Side-chain substitutions in a minibinder against a bacterial thioesterase domain

The site on this bacterial thioesterase domain-containing protein poses a mixed chemical problem. Its β-strands display hydrophobic side chains among serines and charged residues, and they adjoin a polar loop of threonine and asparagine. A binder, here a helical protein of 69 residues, has to cover the nonpolar surface while replacing the hydrogen bonds that the polar groups would otherwise make with water. All structures and binding effects described here are computed, not measured.

Target sequence: MIKRSMNETNQGFMLSLGGLDLTKVDTSNYEFSVVIQEMHLNTGKIAHGGFLSTVADTGMGTAAHQVAGDKRCVTISLEMKFISAASLGEKLLGKVKILKKTNTLVFISCEINSSEKIIATSSGVWKILN

Starting binder sequence: SSSSSFAAVLASLSDEELEEFMEDNKDDFKKFFKKNGNSAFDDGDFDMTLEEFKAFLASGEFEEFLMSD

Computed backbone of the complex, before any changes:
């Protein structure tokens, strides 16, 4: 089995935003997808930066939780760079990569694309609650 | 680069928080430094000073740490 669905992400806040299609690709790589809906738009009618931040945090945080052996993890930092606009109906693909795991921290990157267009990039640090 | 951002996160910690981070992750740093031919961290105590650690965070070596196994 090459990929594993991560349906547990579709709870609470993420569910209220329409959920996220998240899969584990391998030990260091995860992918997610979402289609931009009306509720995800800012007043300029492009994907809200807060929504993009939420899907990145969810994807990266799930990866941290998995690599930490199901221990609880908390977000210490999340940095977003917003590169291009995403419009209503665009399907976004996120690629999450675990860069390094130490005893107490997980360092993670994420790139969100629409086809070949880079929509946003992210990096962050998660703390493992031992 | 993304490693610059990570170094900045750690650099924003208080001295007490940095010392705790060093101790909690000392085996990860020991492994990295031994692998790179730096024997400052042998079988005994973790003897890198806080100032030395801050310099390490600001250096290109931290980026190498993040990319190492």
């Amino acid at each position: 089995m090459i990929k594993r669905s991560m349906n547990e992400t579709n709870q609470g806040f993420m569910l209220s935003l329409g959920g996220l299609d998240l899969t584990k690709v391998d030990t260091s790589n995860y992918e997610f997808s979402v289609v931009i809906q009306e509720m995800h738009l800012n007043t300029g009618k492009i994907a809200h930066g807060g929504f993009l931040s939420t899907v990145a945090d969810t994807g990266m945080g799930t990866a941290a939780h998995q690599v930490a052996g199901d221990k609880r993890c908390v977000t210490i930092s999340l940095e977003m760079k917003f590169i291009s606009a995403a419009s209503l109906g665009e399907k976004l693909l996120g690629k999450v990569k675990i860069l390094k795991k130490t005893n107490t921290l997980v360092f993670i990157s994420c790139e969100i694309n629409s086809s070949e267009k880079i929509i946003a990039t992210s990096s962050g640090v998660w703390k493992i609650l031992n | 680069s993304s490693s610059s951002s990570f170094a900045a996160v750690l650099a924003s910690l208080s001295d007490e928080e940095l010392e705790e981070f060093m101790e909690d992750n000392k085996d990860d740093f020991k492994k990295f430094f031994k692998k790179n031919g730096n024997s400052a961290f042998d079988d005994g105590d973790f003897d890198m000073t806080l100032e030395e650690f801050k310099a390490f965070l600001a250096s290109g070596e931290f980026e190498e740490f993040l990319m190492s196994d």

In the starting complex, the binder's first helix lies on the strands, its second helix meets the target's T102–T104 loop, and its fourth helix and tail lie against target K100. Substitutions are always in the binder. Each variant is built from and compared with the incumbent, the best design up to that point.

(1) Under F21R, the predicted affinity of the binder moves downward. F21, in the second helix, packs against target L105, whereas the arginine variant cannot be placed on the target with confidence. A plausible reading is that a charged guanidinium group is a poor partner for leucine, which offers nothing to replace its hydration. The starting design remains the incumbent.

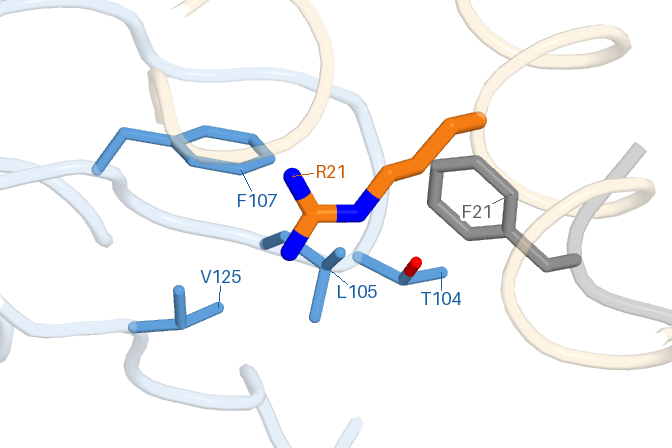
F21R, with the variant laid onto the earlier design's pose near target T104, L105, F107 and V125; in all close-ups the old side chain is gray, the new one orange and the target's residues blue. Each close-up shows one of several predicted models, with close polar atoms joined by dashes; the text counts only contacts that most of the models share.

(2) The binder with F6E/L66F is a weaker predicted hit than the incumbent. F6, in the first helix, covers target L99, F107, S123, G124 and V125, while L66, in the fourth, rests on target K100 and F107. The variant has no reliable bound arrangement. Glutamate would bring a charge onto a largely nonpolar patch, and phenylalanine may be too bulky for the leucine's place, but the two effects cannot be separated. Neither substitution is kept.

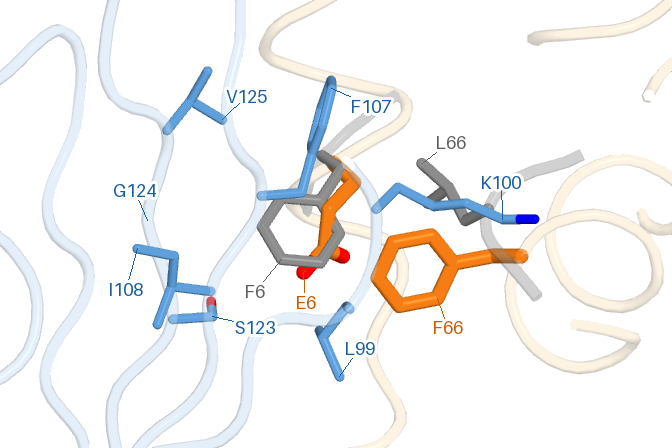
F6E/L66F, shown with target L99, K100, F107, I108 and S123–V125.

(3) Within the binder, the F65Y change decreases the computed affinity for the target. F65, in the fourth helix, lies against target K100 and T102, and with tyrosine the docking becomes uncertain. The only addition is a hydroxyl at the tip of the ring, which may lack room or a hydrogen-bond partner, although no dependable structure is available to check this. F65 stays.

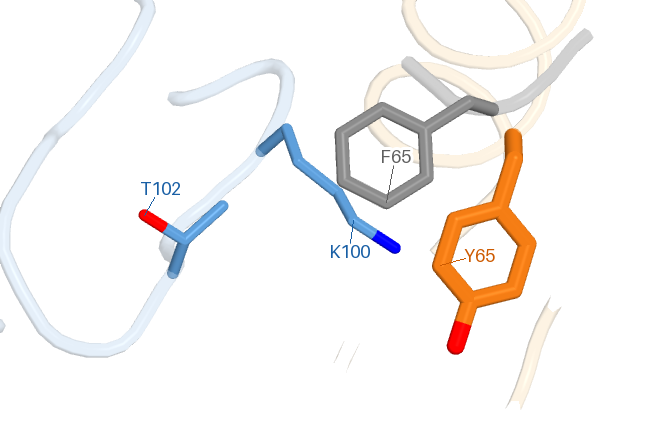
F65Y, with the variant laid onto the earlier design's pose beside target K100 and T102.

(4) The S2N variant is predicted to bind about as well as the incumbent. S2, at the start of the first helix, has no persistent contact with the target, and asparagine only grazes target S109 and S123. Exchanging one small polar residue for another at the rim apparently buries too little to matter, and the incumbent is unchanged.

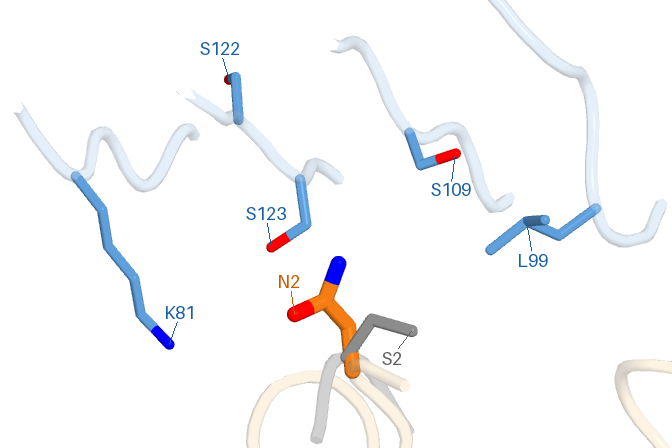
S2N, shown with target K81, L99, S109, S122 and S123.

(5) Under D69F, the modelled affinity falls. D69, the binder's last residue, makes only glancing contact with target K100, yet the phenylalanine variant yields no trustworthy complex. So light a contact does not readily explain the loss. One possibility is that a negative charge is useful near target K100 and K101 even without a steady salt bridge. D69 is retained.

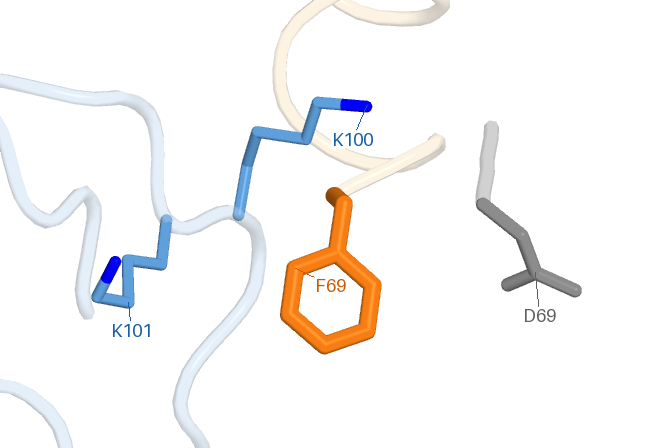
D69F, with the variant laid onto the earlier design's pose near target K100 and K101.

(6) With N25D, the binder is a stronger predicted hit than the incumbent. N25, in the second helix, hydrogen-bonds to the side chains of target T102 and T104 and to the backbone of target N103 and T104. D25 keeps these bonds and also packs against both threonines. Aspartate has nearly the same shape as asparagine, but both of its terminal atoms are acceptors, so at this short reach it probably suits the loop's hydroxyl and backbone NH donors better. The N25D variant becomes the incumbent.

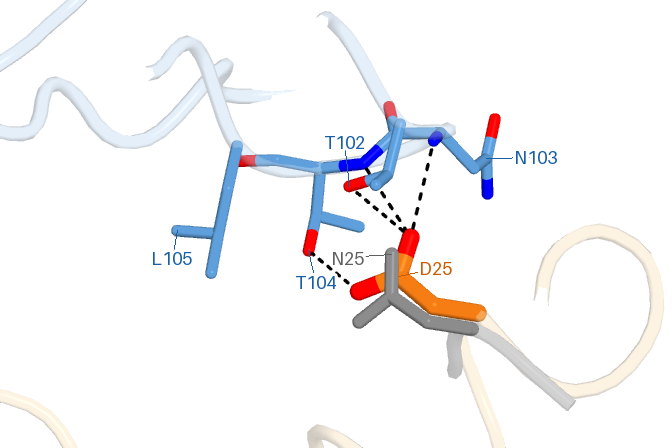
N25D, shown with target T102, N103, T104 and L105.

(7) The S5Y change greatly increases the binder's predicted affinity for the target. S5, in the first helix, offers only a hydrogen bond to target E79. Y5 gives that up but packs against target S77, E79, S123 and G124, and it hydrogen-bonds to the target's S77 side chain and the backbone of S77 and L78. Elsewhere, binder V9 gains contact with target V125, while binder F62 loses contact with target F107. Glycine and serine leave space on a strand surface, and the gain likely comes from a ring that fills this space while its hydroxyl finds polar partners. S5Y is carried forward with N25D.

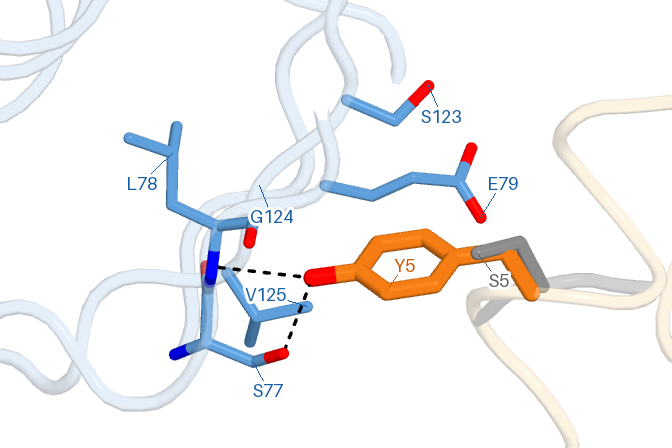
S5Y, shown with target S77, L78, E79, S123, G124 and V125.

(8) Built from the incumbent, the S2L/F21I variant is predicted to be the stronger binder. S2 only brushes target S123, whereas L2 packs against target L99. I21 keeps the contact that F21 makes with target L105. Binder Y5 also gains a hydrogen bond to the backbone of target S123, and binder D25 stops packing against target N103. The leucine pair is an attractive explanation, since it extends the nonpolar interface, but neither substitution is tested alone and the credit cannot be divided. Position 21 evidently does not require an aromatic ring. Both substitutions enter the incumbent.

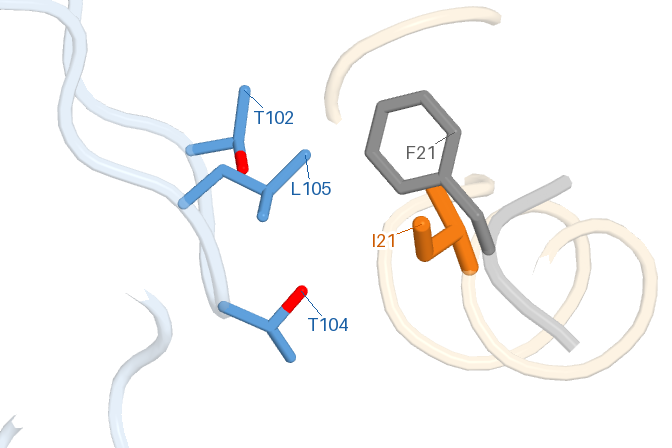
F21I, shown with target T102, T104 and L105.

(9) Under F6Q, the computed affinity drops steeply. F6 packs against target L99, F107, S123 and V125. Q6 keeps F107 and V125 and forms hydrogen bonds to the backbone of target I108 and G124, but it no longer covers L99 or S123. Binder Y5 loses its bonds to the backbone of target S77 and S123, along with its packing on G124. New contacts from binder Y5 to target L78 and from binder L10 to target V125 do not compensate. The phenyl ring therefore seems both to bury the hydrophobic patch and to help seat the neighboring tyrosine, a view consistent with the loss under F6E/L66F. F6 stays.

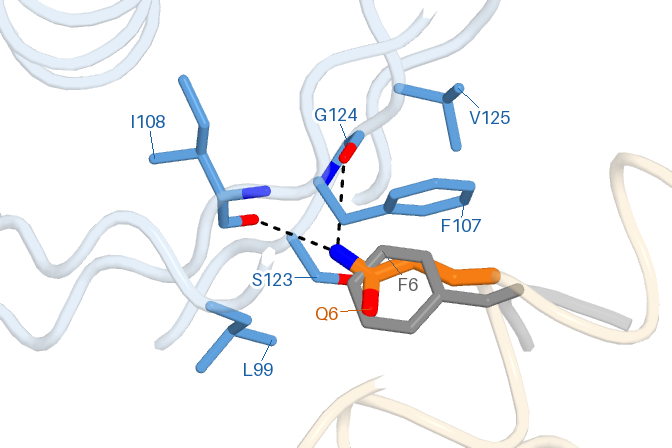
F6Q, shown with target L99, F107, I108, S123, G124 and V125.

(10) The binder with K30R is a comparable hit to the incumbent in the predictions. Position 30 is in the second helix, but neither lysine nor arginine there engages the target consistently. The exchange also preserves the positive charge, so little effect is expected, and it is not adopted.

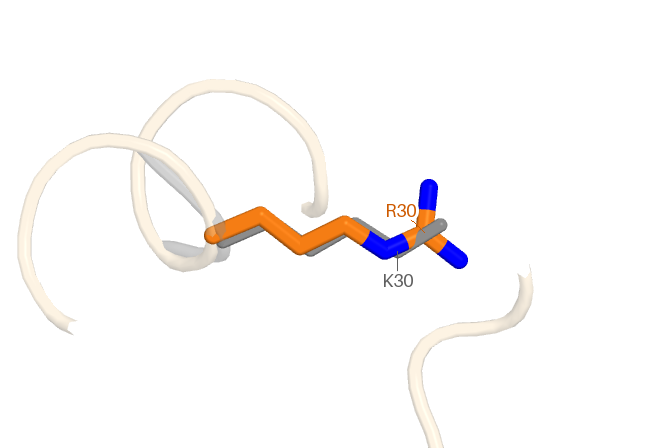
K30R, with no target residue close enough to be drawn.

(11) The E51D change does not appreciably alter the binder's modelled affinity. This position, in the third helix, makes no lasting target contact with either acid. Shortening the side chain by one methylene appears harmless away from the interface. The incumbent keeps E51.

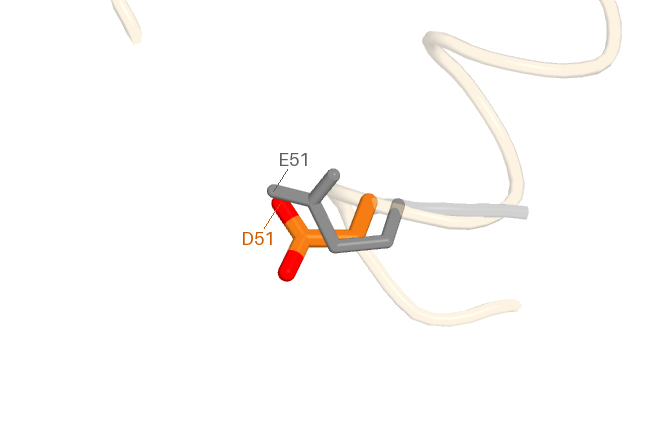
E51D, with no target residue close enough to be drawn.

(12) The D25E variant is predicted to be a much weaker binder than the incumbent. Like D25, E25 hydrogen-bonds to target T102 and T104 and to the loop backbone, but its packing shifts from target T102 and T104 to T104 and L105. Binder I21 loses its contact with target L105, and binder D24 gains a salt bridge to target K127. The extra methylene probably displaces the second helix, so that the polar bonds survive at the expense of fit. Together with N25D, this suggests that the loop favors a carboxylate only at the length of aspartate. D25 is retained.

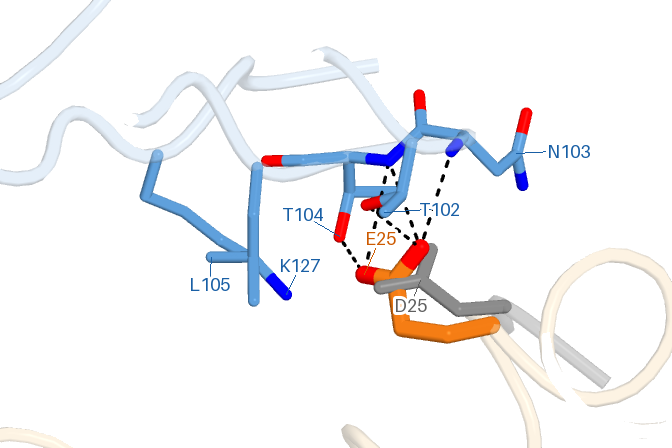
D25E, shown with target T102, N103, T104, L105 and K127.

(13) Under L66Y, the predicted affinity declines sharply. L66 packs against target K100 and F107, whereas Y66 makes only marginal contact with target L99 and K100 and none with F107. The backbone of binder S68 also loses its hydrogen bond to target K100. The rigid ring seemingly cannot occupy the leucine's space and disturbs the tail. The same problem may contribute in F6E/L66F, although that variant does not isolate it. L66 stays.

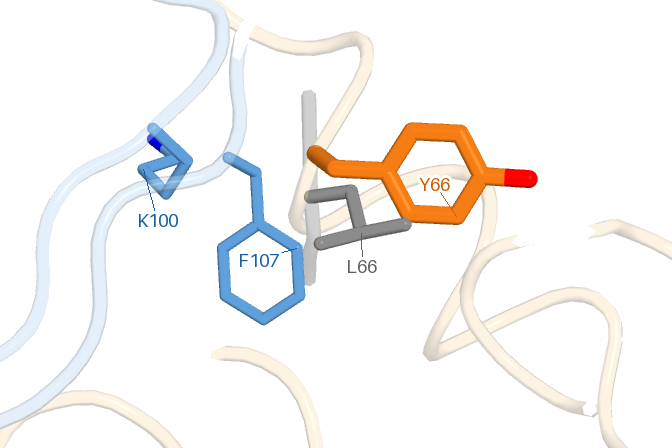
L66Y, shown with target K100 and F107.

(14) With A40K/M67A, the binder is about as strong a predicted hit as the incumbent. Position 40 lies in a loop and position 67 in the fourth helix, and neither holds a contact with the target before or after substitution. The added charge and the trimmed side chain presumably fall outside the interface. Neither is carried forward.

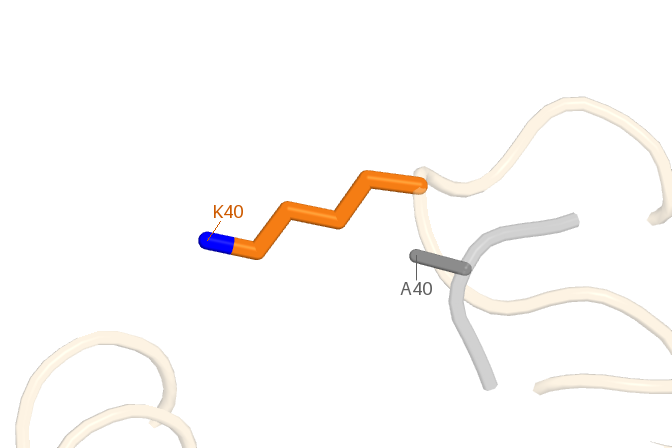
A40K, with no target residue close enough to be drawn.

(15) The E63A change leaves the computed affinity essentially where it is. Although the fourth helix contributes to the interface, neither E63 nor A63 has a stable target contact. This carboxylate appears dispensable for the interaction, and the incumbent stands.

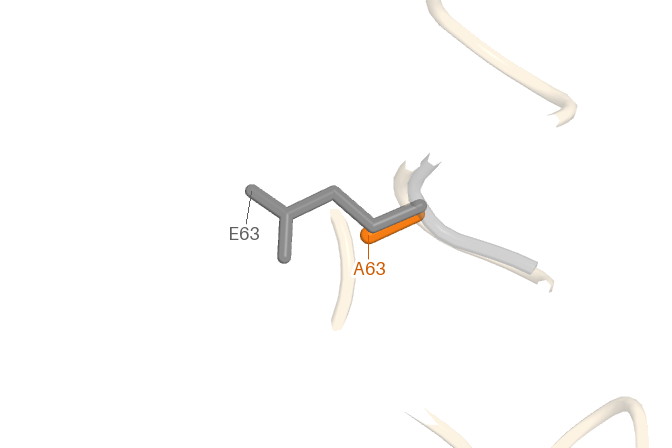
E63A, shown alone because no target residue is close enough to be drawn.

(16) The L66M variant is predicted to be neither clearly stronger nor weaker than the incumbent. M66 packs against target K100 and F107, just as L66 does. Methionine is nonpolar, flexible and close to leucine in volume, which likely lets it fit where tyrosine does not. With no gain, L66 is kept.

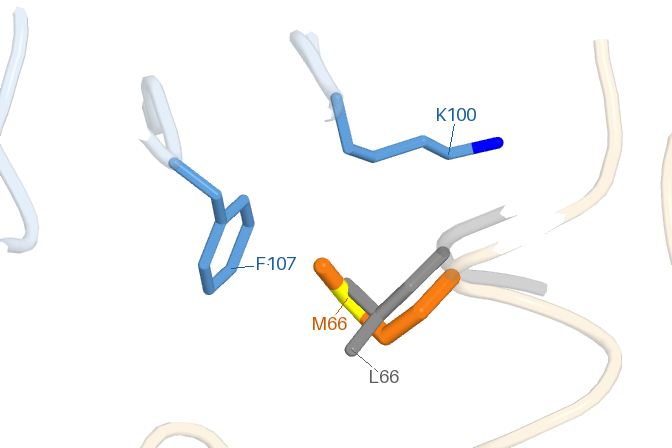
L66M, shown with target K100 and F107.

The best design overall is the one reached in variant 8. It carries S2L/S5Y/F21I/N25D, has a confidently modelled interface and is predicted to bind far better than the starting design.

Final binder sequence: SLSSYFAAVLASLSDEELEEIMEDDKDDFKKFFKKNGNSAFDDGDFDMTLEEFKAFLASGEFEEFLMSD

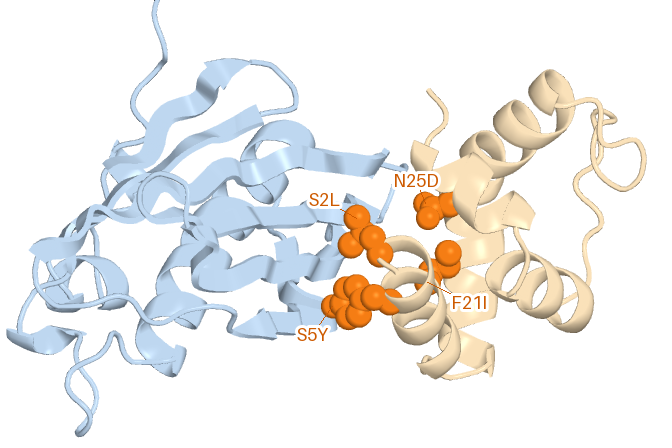
The whole final complex, with the target pale blue, the binder pale orange and the side chains that differ from the start as orange spheres.

On the strands, the predictions favor a binder with two neighboring aromatic residues. Tyrosine at position 5 covers target S123 and G124 and hydrogen-bonds to S77, and phenylalanine at position 6 covers target L99, F107 and V125. Binder L2, V9 and L10 extend this nonpolar surface, and a hydrophobic residue at position 21, either isoleucine or phenylalanine, meets target L105. At the target's T102–T104 loop, the preferred partner is aspartate at position 25, flanked by binder D24 and D28. Around target K100 and F107, the predictions favor phenylalanine at position 65 and leucine or methionine at 66, supported by binder F62 and S68, with the terminal aspartate left in place.

The changes they disfavor are a polar side chain at position 6, arginine at 21, a longer acid at 25, tyrosine at 65 or 66, and phenylalanine at 69. New hydrogen bonds or salt bridges do not rescue the variants that lose their packing, and the substitutions tried away from the interface, at positions 30, 40, 51, 63 and 67, make little predicted difference.